The target is a bacterial cupin.

Target sequence: MLQKLKEIKPKEIIEGYFGKFFHGRNMTIAFWNVKKNSKIPKHNHVHEQCLYVKKGSFKLIMDGKTMKVNENELVFIPSKKPHAGVAITDCELIDIFSPNRTEYSNS

Starting minibinder sequence: NKMTKAELQEELKDAQEQLKRLERTLPILKEFYALKVRQRAAGKNIPLDFIQFLENVIELMEENRVEVKVQIRELKAMLKEAAR

Modelled complex:
């Protein structure tokens, strides 16, 4: 089934993180526009996560190490691995989660 | 620290926009958090780590709101001096 991102209204639940979500049975894809300096605190989840930076630079903190993830780079975040982040620039990010992540739904 | 006037003005604009987002988003996040707490209490499969994550985001955004206000005051003072 074709999905057009322009037809999805973004959600801002975390300051500066504007997300559009697609949910399958076994995965979720999140498309993020993130404002410079917006932060996400240290957290973990059962989902495996692949974070891809389509545009901009994003600082990821994982295993006590700081990684600058630049445009056209990605990081695999294993299940339950603690991580935190901050946008160094305005960013366009794509997150892929498995299994699906429906807890961000209002319903 | 060797920022031009134009760079200071851009940083001030960015900080002011961030403060607006923080003040707009905090009440929305608190309502979303309350919804997730109610949903979990009603037996929906809302992970506890997600609830705790939302609590941590609220705390971080409260801290950021304070920090951004200080940043705005400092940038305004720097711009005042640069106008001389």
């Amino acid at each position: 089934m074709l999905q057009k991102l322009k037809e999805i209204k973004p959600k801002e639940i975390i300051e500066g993180y504007f997300g559009k979500f697609f949910h399958g049975r076994n995965m979720t894809i999140a498309f993020w526009n993130v404002k410079k300096n917006s932060k996400i605190p240290k957290h973990n989840h059962v989902h495996e996560q692949c974070l891809y930076v389509k545009k901009g630079s994003f600082k990821l903190i994982m295993d006590g190490k700081t990684m600058k993830v630049n445009e056209n780079e990605l990081v695999f975040i294993p299940s339950k691995k603690p991580h935190a982040g901050v946008a160094i620039t305005d960013c366009e990010l794509i997150d892929i989660f498995s299994p699906n992540r429906t807890e961000y739904s209002n319903s | 620290n060797k920022m031009t006037k134009a760079e200071l003005q851009e940083e001030l604009k960015d900080a002011q926009e961030q403060l607006k987002r923080l003040e707009r988003t905090l009440p929305i996040l608190k309502e979303f958090y309350a919804l997730k707490v109610r949903q979990r209490a009603a037996g929906k499969n809302i992970p506890l780590d997600f609830i705790q994550f939302l609590e941590n985001v609220i705390e971080l955004m409260e801290e950021n709101r304070v920090e951004v206000k200080v940043q705005i005051r400092e940038l305004k003072a720097m711009l005042k001096e640069a106008a001389r």

All structures and outcomes here are computed predictions rather than measurements, and real binding may differ.

What does T25Y do in the binder's first helix, where threonine hydrogen-bonds to target E12 and lies against the stretch from E12 to E15?

Result: It is predicted to diminish binding greatly relative to the starting design, which is the reference until a variant surpasses it. No reliable bound arrangement emerges. Tyrosine may be too bulky for a position so close to this target loop.

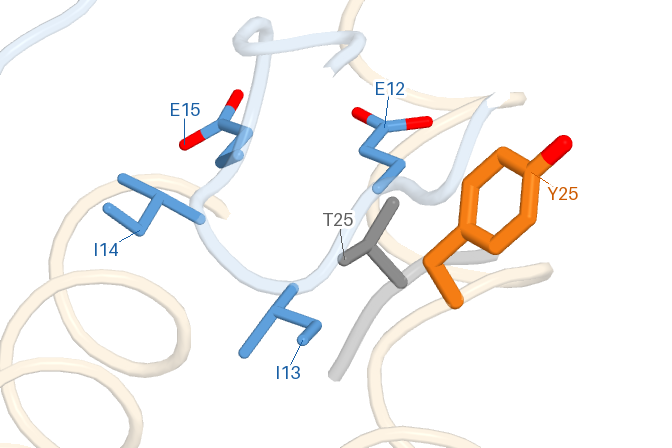
T25Y beside target E12, I13, I14 and E15, with the old side chain gray, the new one orange and target residues blue. Each close-up shows one of several predicted models, with close polar atoms joined by dashes; a bond that most other predictions lack is treated as absent in the text.

How does the binder respond to R21N with F53S? Its R21 forms a salt bridge with target E15 and touches K35, while its F53, on the second helix, rests among target I14, I40, P41 and H43.

Result: The pair is predicted to impair binding severely, and the binder's placement becomes uncertain. Losing either a charge pair or a large hydrophobic ring could be responsible.

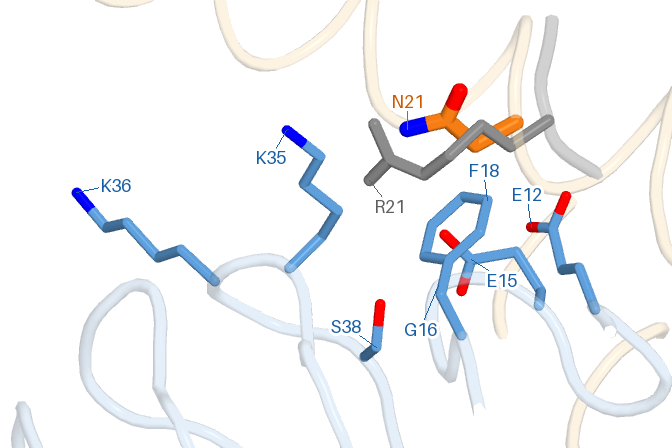
R21N overlaid on the reference pose, near target E15, K35 and K36.

What follows from Q52E and M61K in the second helix? Binder Q52 has no lasting contact with the target, and binder M61 leans on target E15.

Result: This variant is predicted to diminish binding. K61 still touches target E15 but forms no salt bridge. Binder L29 and P47 gain contacts, while binder R24 loses its salt bridge to target E12 and binder R21 sits near the like-charged target K35. Poorer charge pairing may explain the decline, though neither substitution is tested alone.

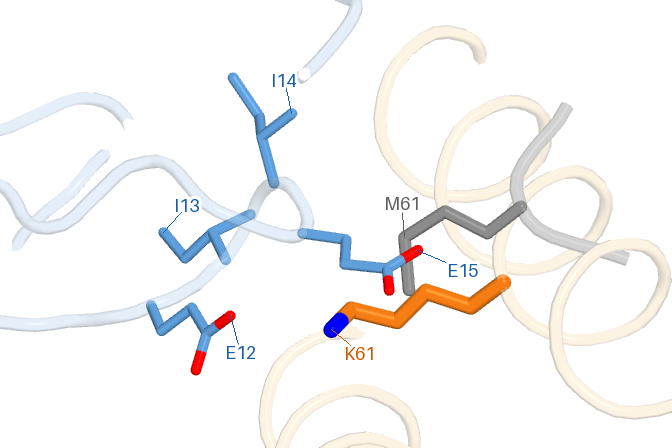
M61K with target residues E12 to E15.

What if R21Y and N56Y put a tyrosine on each helix? The arginine pairs with target E15 and touches K35, and the asparagine sits against target P41.

Result: Together they are predicted to impair binding greatly. The complex cannot be modelled with confidence, so the lost salt bridge and the bulky rings are only possible causes.

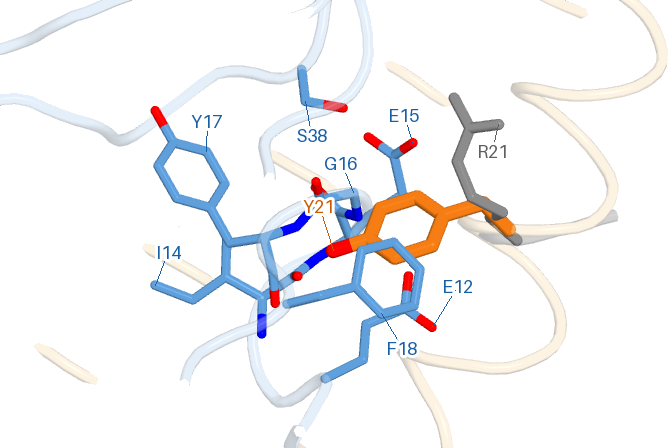
R21Y superimposed on the reference pose, with target E12, E15, F18 and S38.

How does Q18H fare, replacing a first-helix glutamine that hydrogen-bonds to target E15?

Result: It is predicted to diminish binding sharply. Histidine keeps the hydrogen bond and binder L29 reaches target I13, but binder R21 and T25 no longer fit closely against target E15. The rigid ring may disturb its neighbours, although these shifts hardly explain so large a drop.

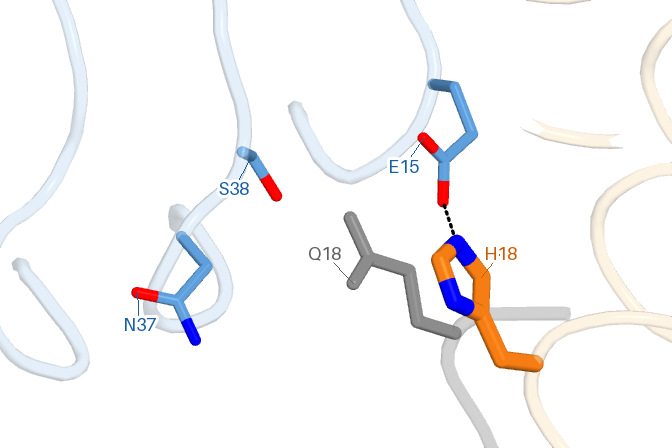
Q18H beside target E15, N37 and S38.

What is the effect of L22N, which makes a first-helix position polar where leucine lies against target E15?

Result: The substitution is predicted to impair binding greatly. N22 keeps the contact, and both it and binder N64 now hydrogen-bond to target E15. However, binder R21 loses its salt bridge to that glutamate, and binder T25 loses contact with it. The new hydrogen bonds seem a poor trade for the original arrangement.

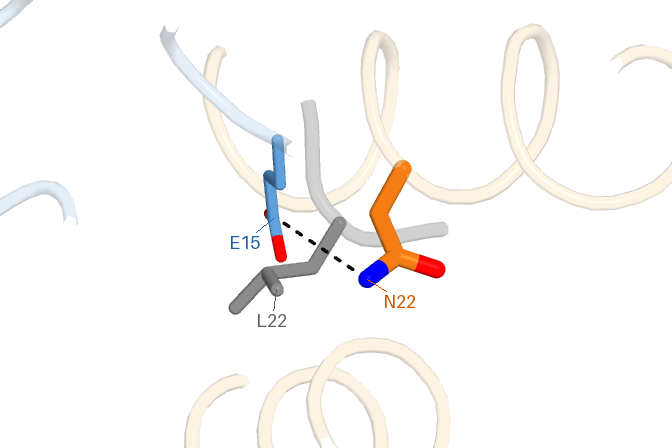
L22N next to target E15.

What happens when R21P alone replaces the arginine that meets target E15 and K35?

Result: Proline is predicted to diminish binding severely, leaving no dependable model of the complex. It cannot form the salt bridge and lacks the backbone hydrogen a helix relies on, so both charge pairing and helix shape probably suffer.

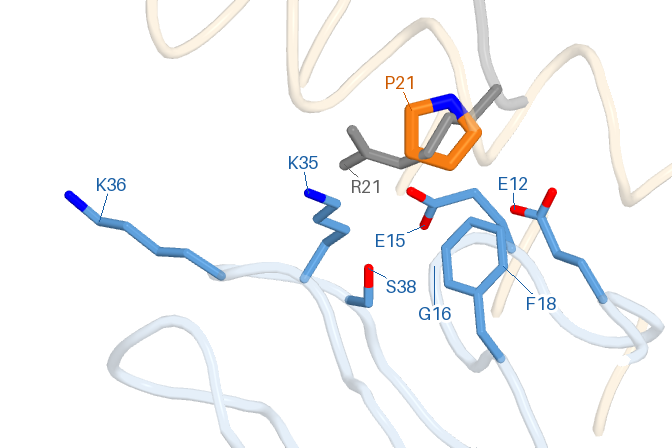
R21P laid over the reference pose, near target E15, K35 and K36.

What comes of N56D with N64T in the second helix? Binder N56 touches target P41, and binder N64 hydrogen-bonds to target K39.

Result: The pair is predicted to improve binding, and both substitutions enter the reference. D56 stays against target P41, while T64 gives up the hydrogen bond and only grazes target K39. A negative charge may suit this lysine-bearing target loop, but no new salt bridge appears, and neither substitution can be credited separately.

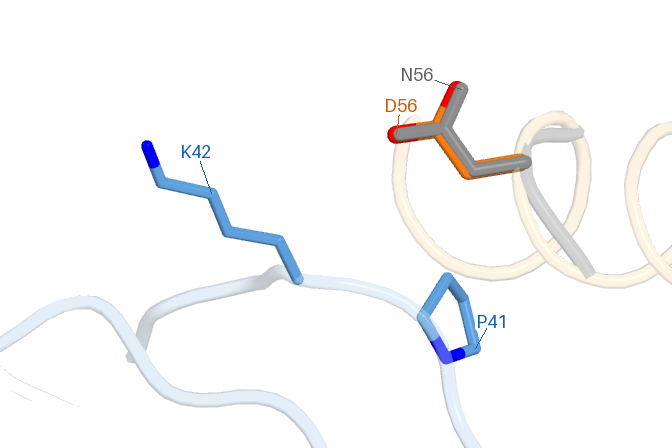
N56D beside target P41 and K42.

How do L22K and K44S compare with this new reference? Binder L22 rests on target E15, and K44, in the binder's loop, hydrogen-bonds to the backbone of target S107.

Result: They are predicted to impair binding greatly. K22 gains a salt bridge to target E15, but binder Q18 loses its hydrogen bond there and binder R21 its close packing. S44 makes no stable contact, and the salt bridge from binder D14 to target K36 disappears. Lysine may displace the glutamate's other partners, though the lost loop contact could also matter.

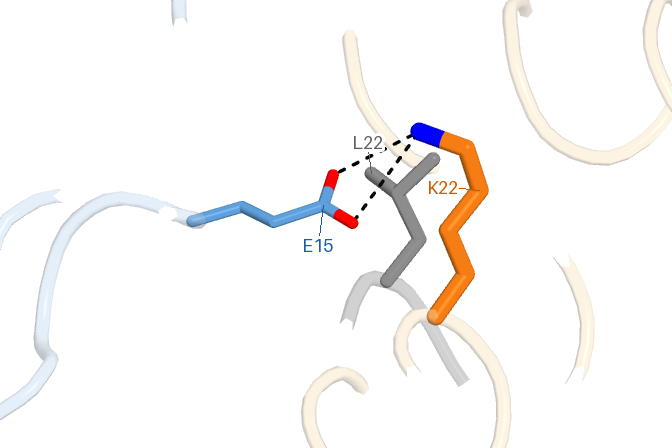
L22K next to target E15.

What do D14E and T25D do to the first helix? In the reference, binder D14 pairs with target K36, and binder T25 lies against target E12 and E15.

Result: This combination is predicted to diminish binding sharply, and no trustworthy pose is found. Aspartate between two target glutamates would plausibly be repelled, but the longer side chain at binder position 14 may contribute.

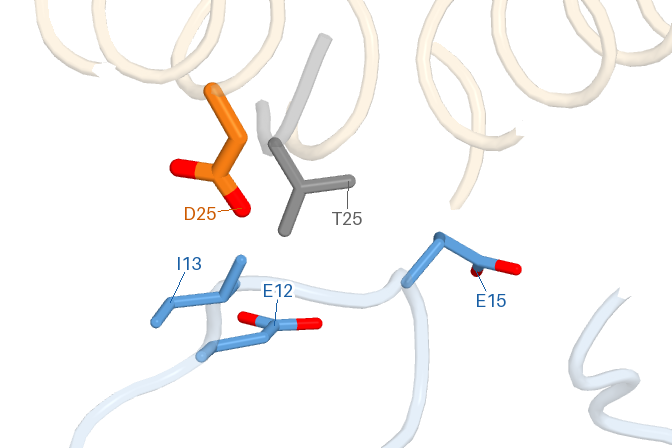
T25D with target E12, I13 and E15.

What about V57A, which shrinks a second-helix side chain touching target I14 and P41?

Result: Alanine is predicted to boost binding, and it joins N56D and N64T in the reference. A57 keeps only the contact with target P41, while binder L29 now meets target I14. The smaller side chain may let the helices settle more comfortably on this hydrophobic patch.

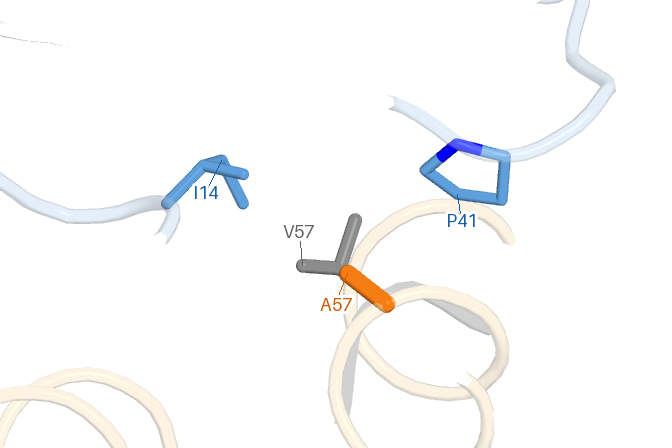
V57A beside target I14 and P41.

How do Q18H and T25Y behave together in the updated reference? Binder Q18 hydrogen-bonds to target E15 and the N37 backbone. Binder T25 hydrogen-bonds to target E12 and contacts E12, I14 and E15.

Result: The variant is predicted to impair binding. H18 keeps the bond to target E15 but merely touches N37, and Y25 bonds to the backbone of target E12 and I13. Binder R21 gains hydrogen bonds too, yet binder L29 loses target I14 and binder F32 loses target I13 and Y104. Those hydrophobic contacts may be worth more than the added polar ones.

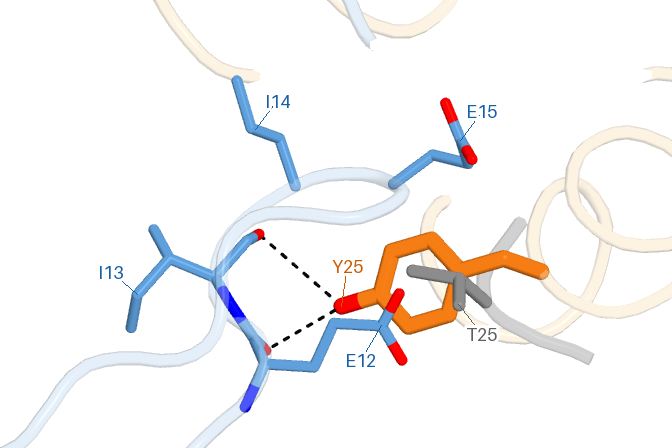
T25Y, in the variant with Q18H, beside target E12 to E15.

And what if T25Y alone replaces that threonine, with its contacts to target E12, I14 and E15, in the same reference?

Result: It is predicted to diminish binding greatly. Y25 again bonds to the target backbone, but binder Q18, L29 and F32 lose their links to target E15, I14 and I13, respectively. The large ring probably pushes neighbouring residues off the loop. The contacts do not clearly explain why the loss is milder alongside Q18H.

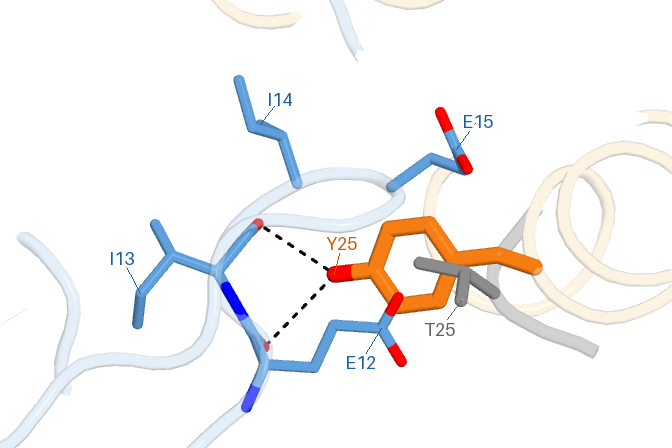
T25Y with target E12, I13, I14 and E15.

What does F32V change, given that this first-helix phenylalanine spans target I13 and Y104?

Result: Valine is predicted to impair binding. It makes no lasting target contact, and binder L35 and Q39 both let go of target N106. It is likely too short to bridge the two target loops.

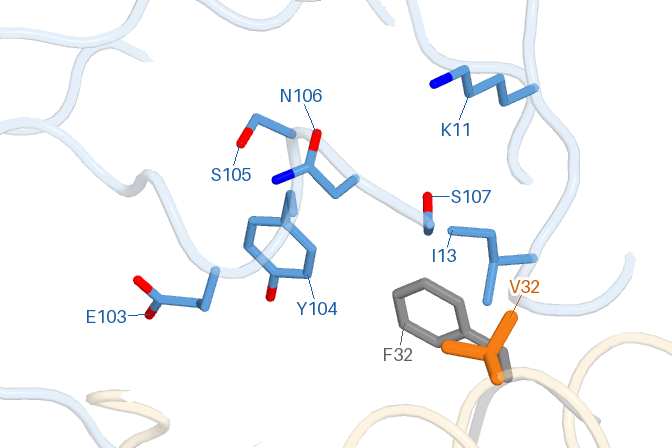
F32V near target I13, Y104 and N106.

How does F32M fare with D56N, which restores the starting asparagine? Binder F32 contacts target I13 and Y104, and binder D56 touches target P41.

Result: The two are predicted to diminish binding. M32 reaches target I13 but not Y104, while N56 keeps target P41 and adds a hydrogen bond to the K42 backbone. Binder L35, K36 and Q39 lose contacts with target E103 or N106. The resemblance to F32V suggests that the ring helps hold the target's C-terminal tail, although D56N may share the blame.

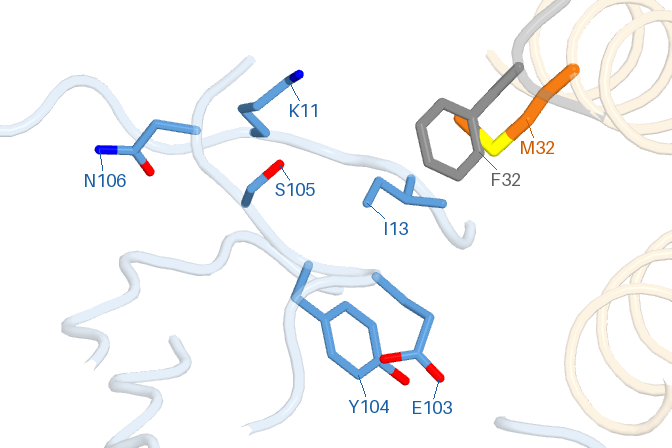
F32M near target I13, E103, Y104 and N106.

What does Q18H do by itself in this reference, where glutamine hydrogen-bonds to both target E15 and the N37 backbone?

Result: It is predicted to impair binding. Histidine retains the bond to target E15 and rests against N37 without bonding to its backbone. Glutamine's flexible amide appears better able to serve both partners.

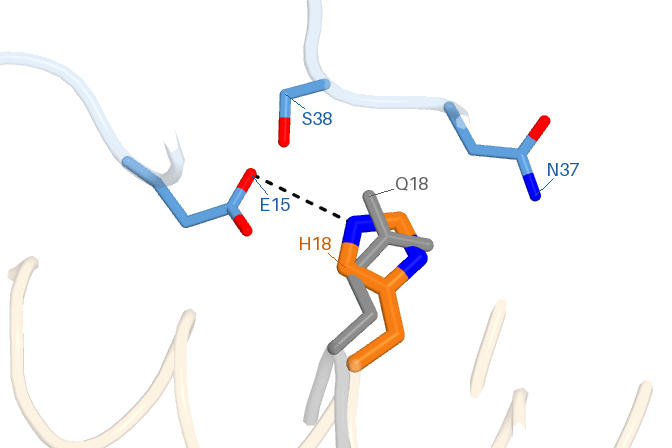
Q18H with target E15, N37 and S38.

The best design overall carries N56D, V57A and N64T, a combination predicted to improve binding greatly over the start.

Final sequence: NKMTKAELQEELKDAQEQLKRLERTLPILKEFYALKVRQRAAGKNIPLDFIQFLEDAIELMEETRVEVKVQIRELKAMLKEAAR

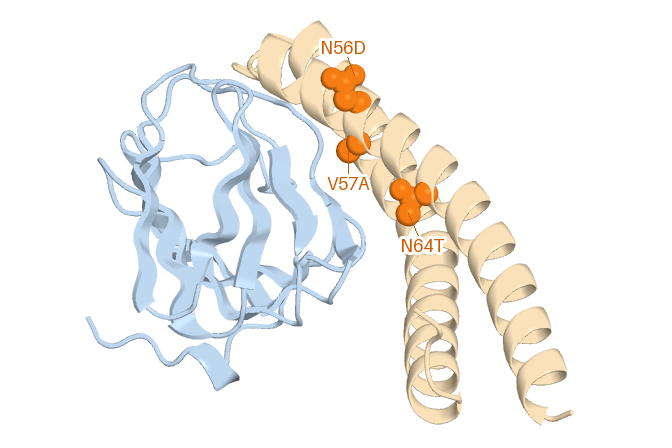
The whole final complex, with the target pale blue, the binder pale orange and the substituted side chains D56, A57 and T64 as orange spheres.

What does this target want from a binder?

Along the first helix, the predictions favor complementary charges: binder E11 and D14 facing target K36, binder R21 facing target E15, and binder R24 facing target E12. Target E15 is a hub, also surrounded by binder Q18, L22, T25 and M61. The favored choices there are a flexible amide at 18, nonpolar side chains at 22 and 61, and a small, uncharged threonine at 25.

Hydrophobic contacts carry much of the rest. Binder F32 bridges target I13 and Y104, binder L29 meets target I14, and binder F50 lies on the target's tail, where binder K36 and Q39 add hydrogen bonds to the backbone. Around target P41, the predictions favor the binder's large F53 and L60 with a small alanine at 57, while D56 and T64 are supported only as a pair.

The predictions argue against tyrosine at binder position 25, histidine at 18, polar residues at 22, and giving up R21 or the F32 ring. Aspartate at 25, serine at 53 and lysine at 61 are also suspect, though seen only in combinations. Extra hydrogen bonds or salt bridges are not favored when they come at the expense of existing packing.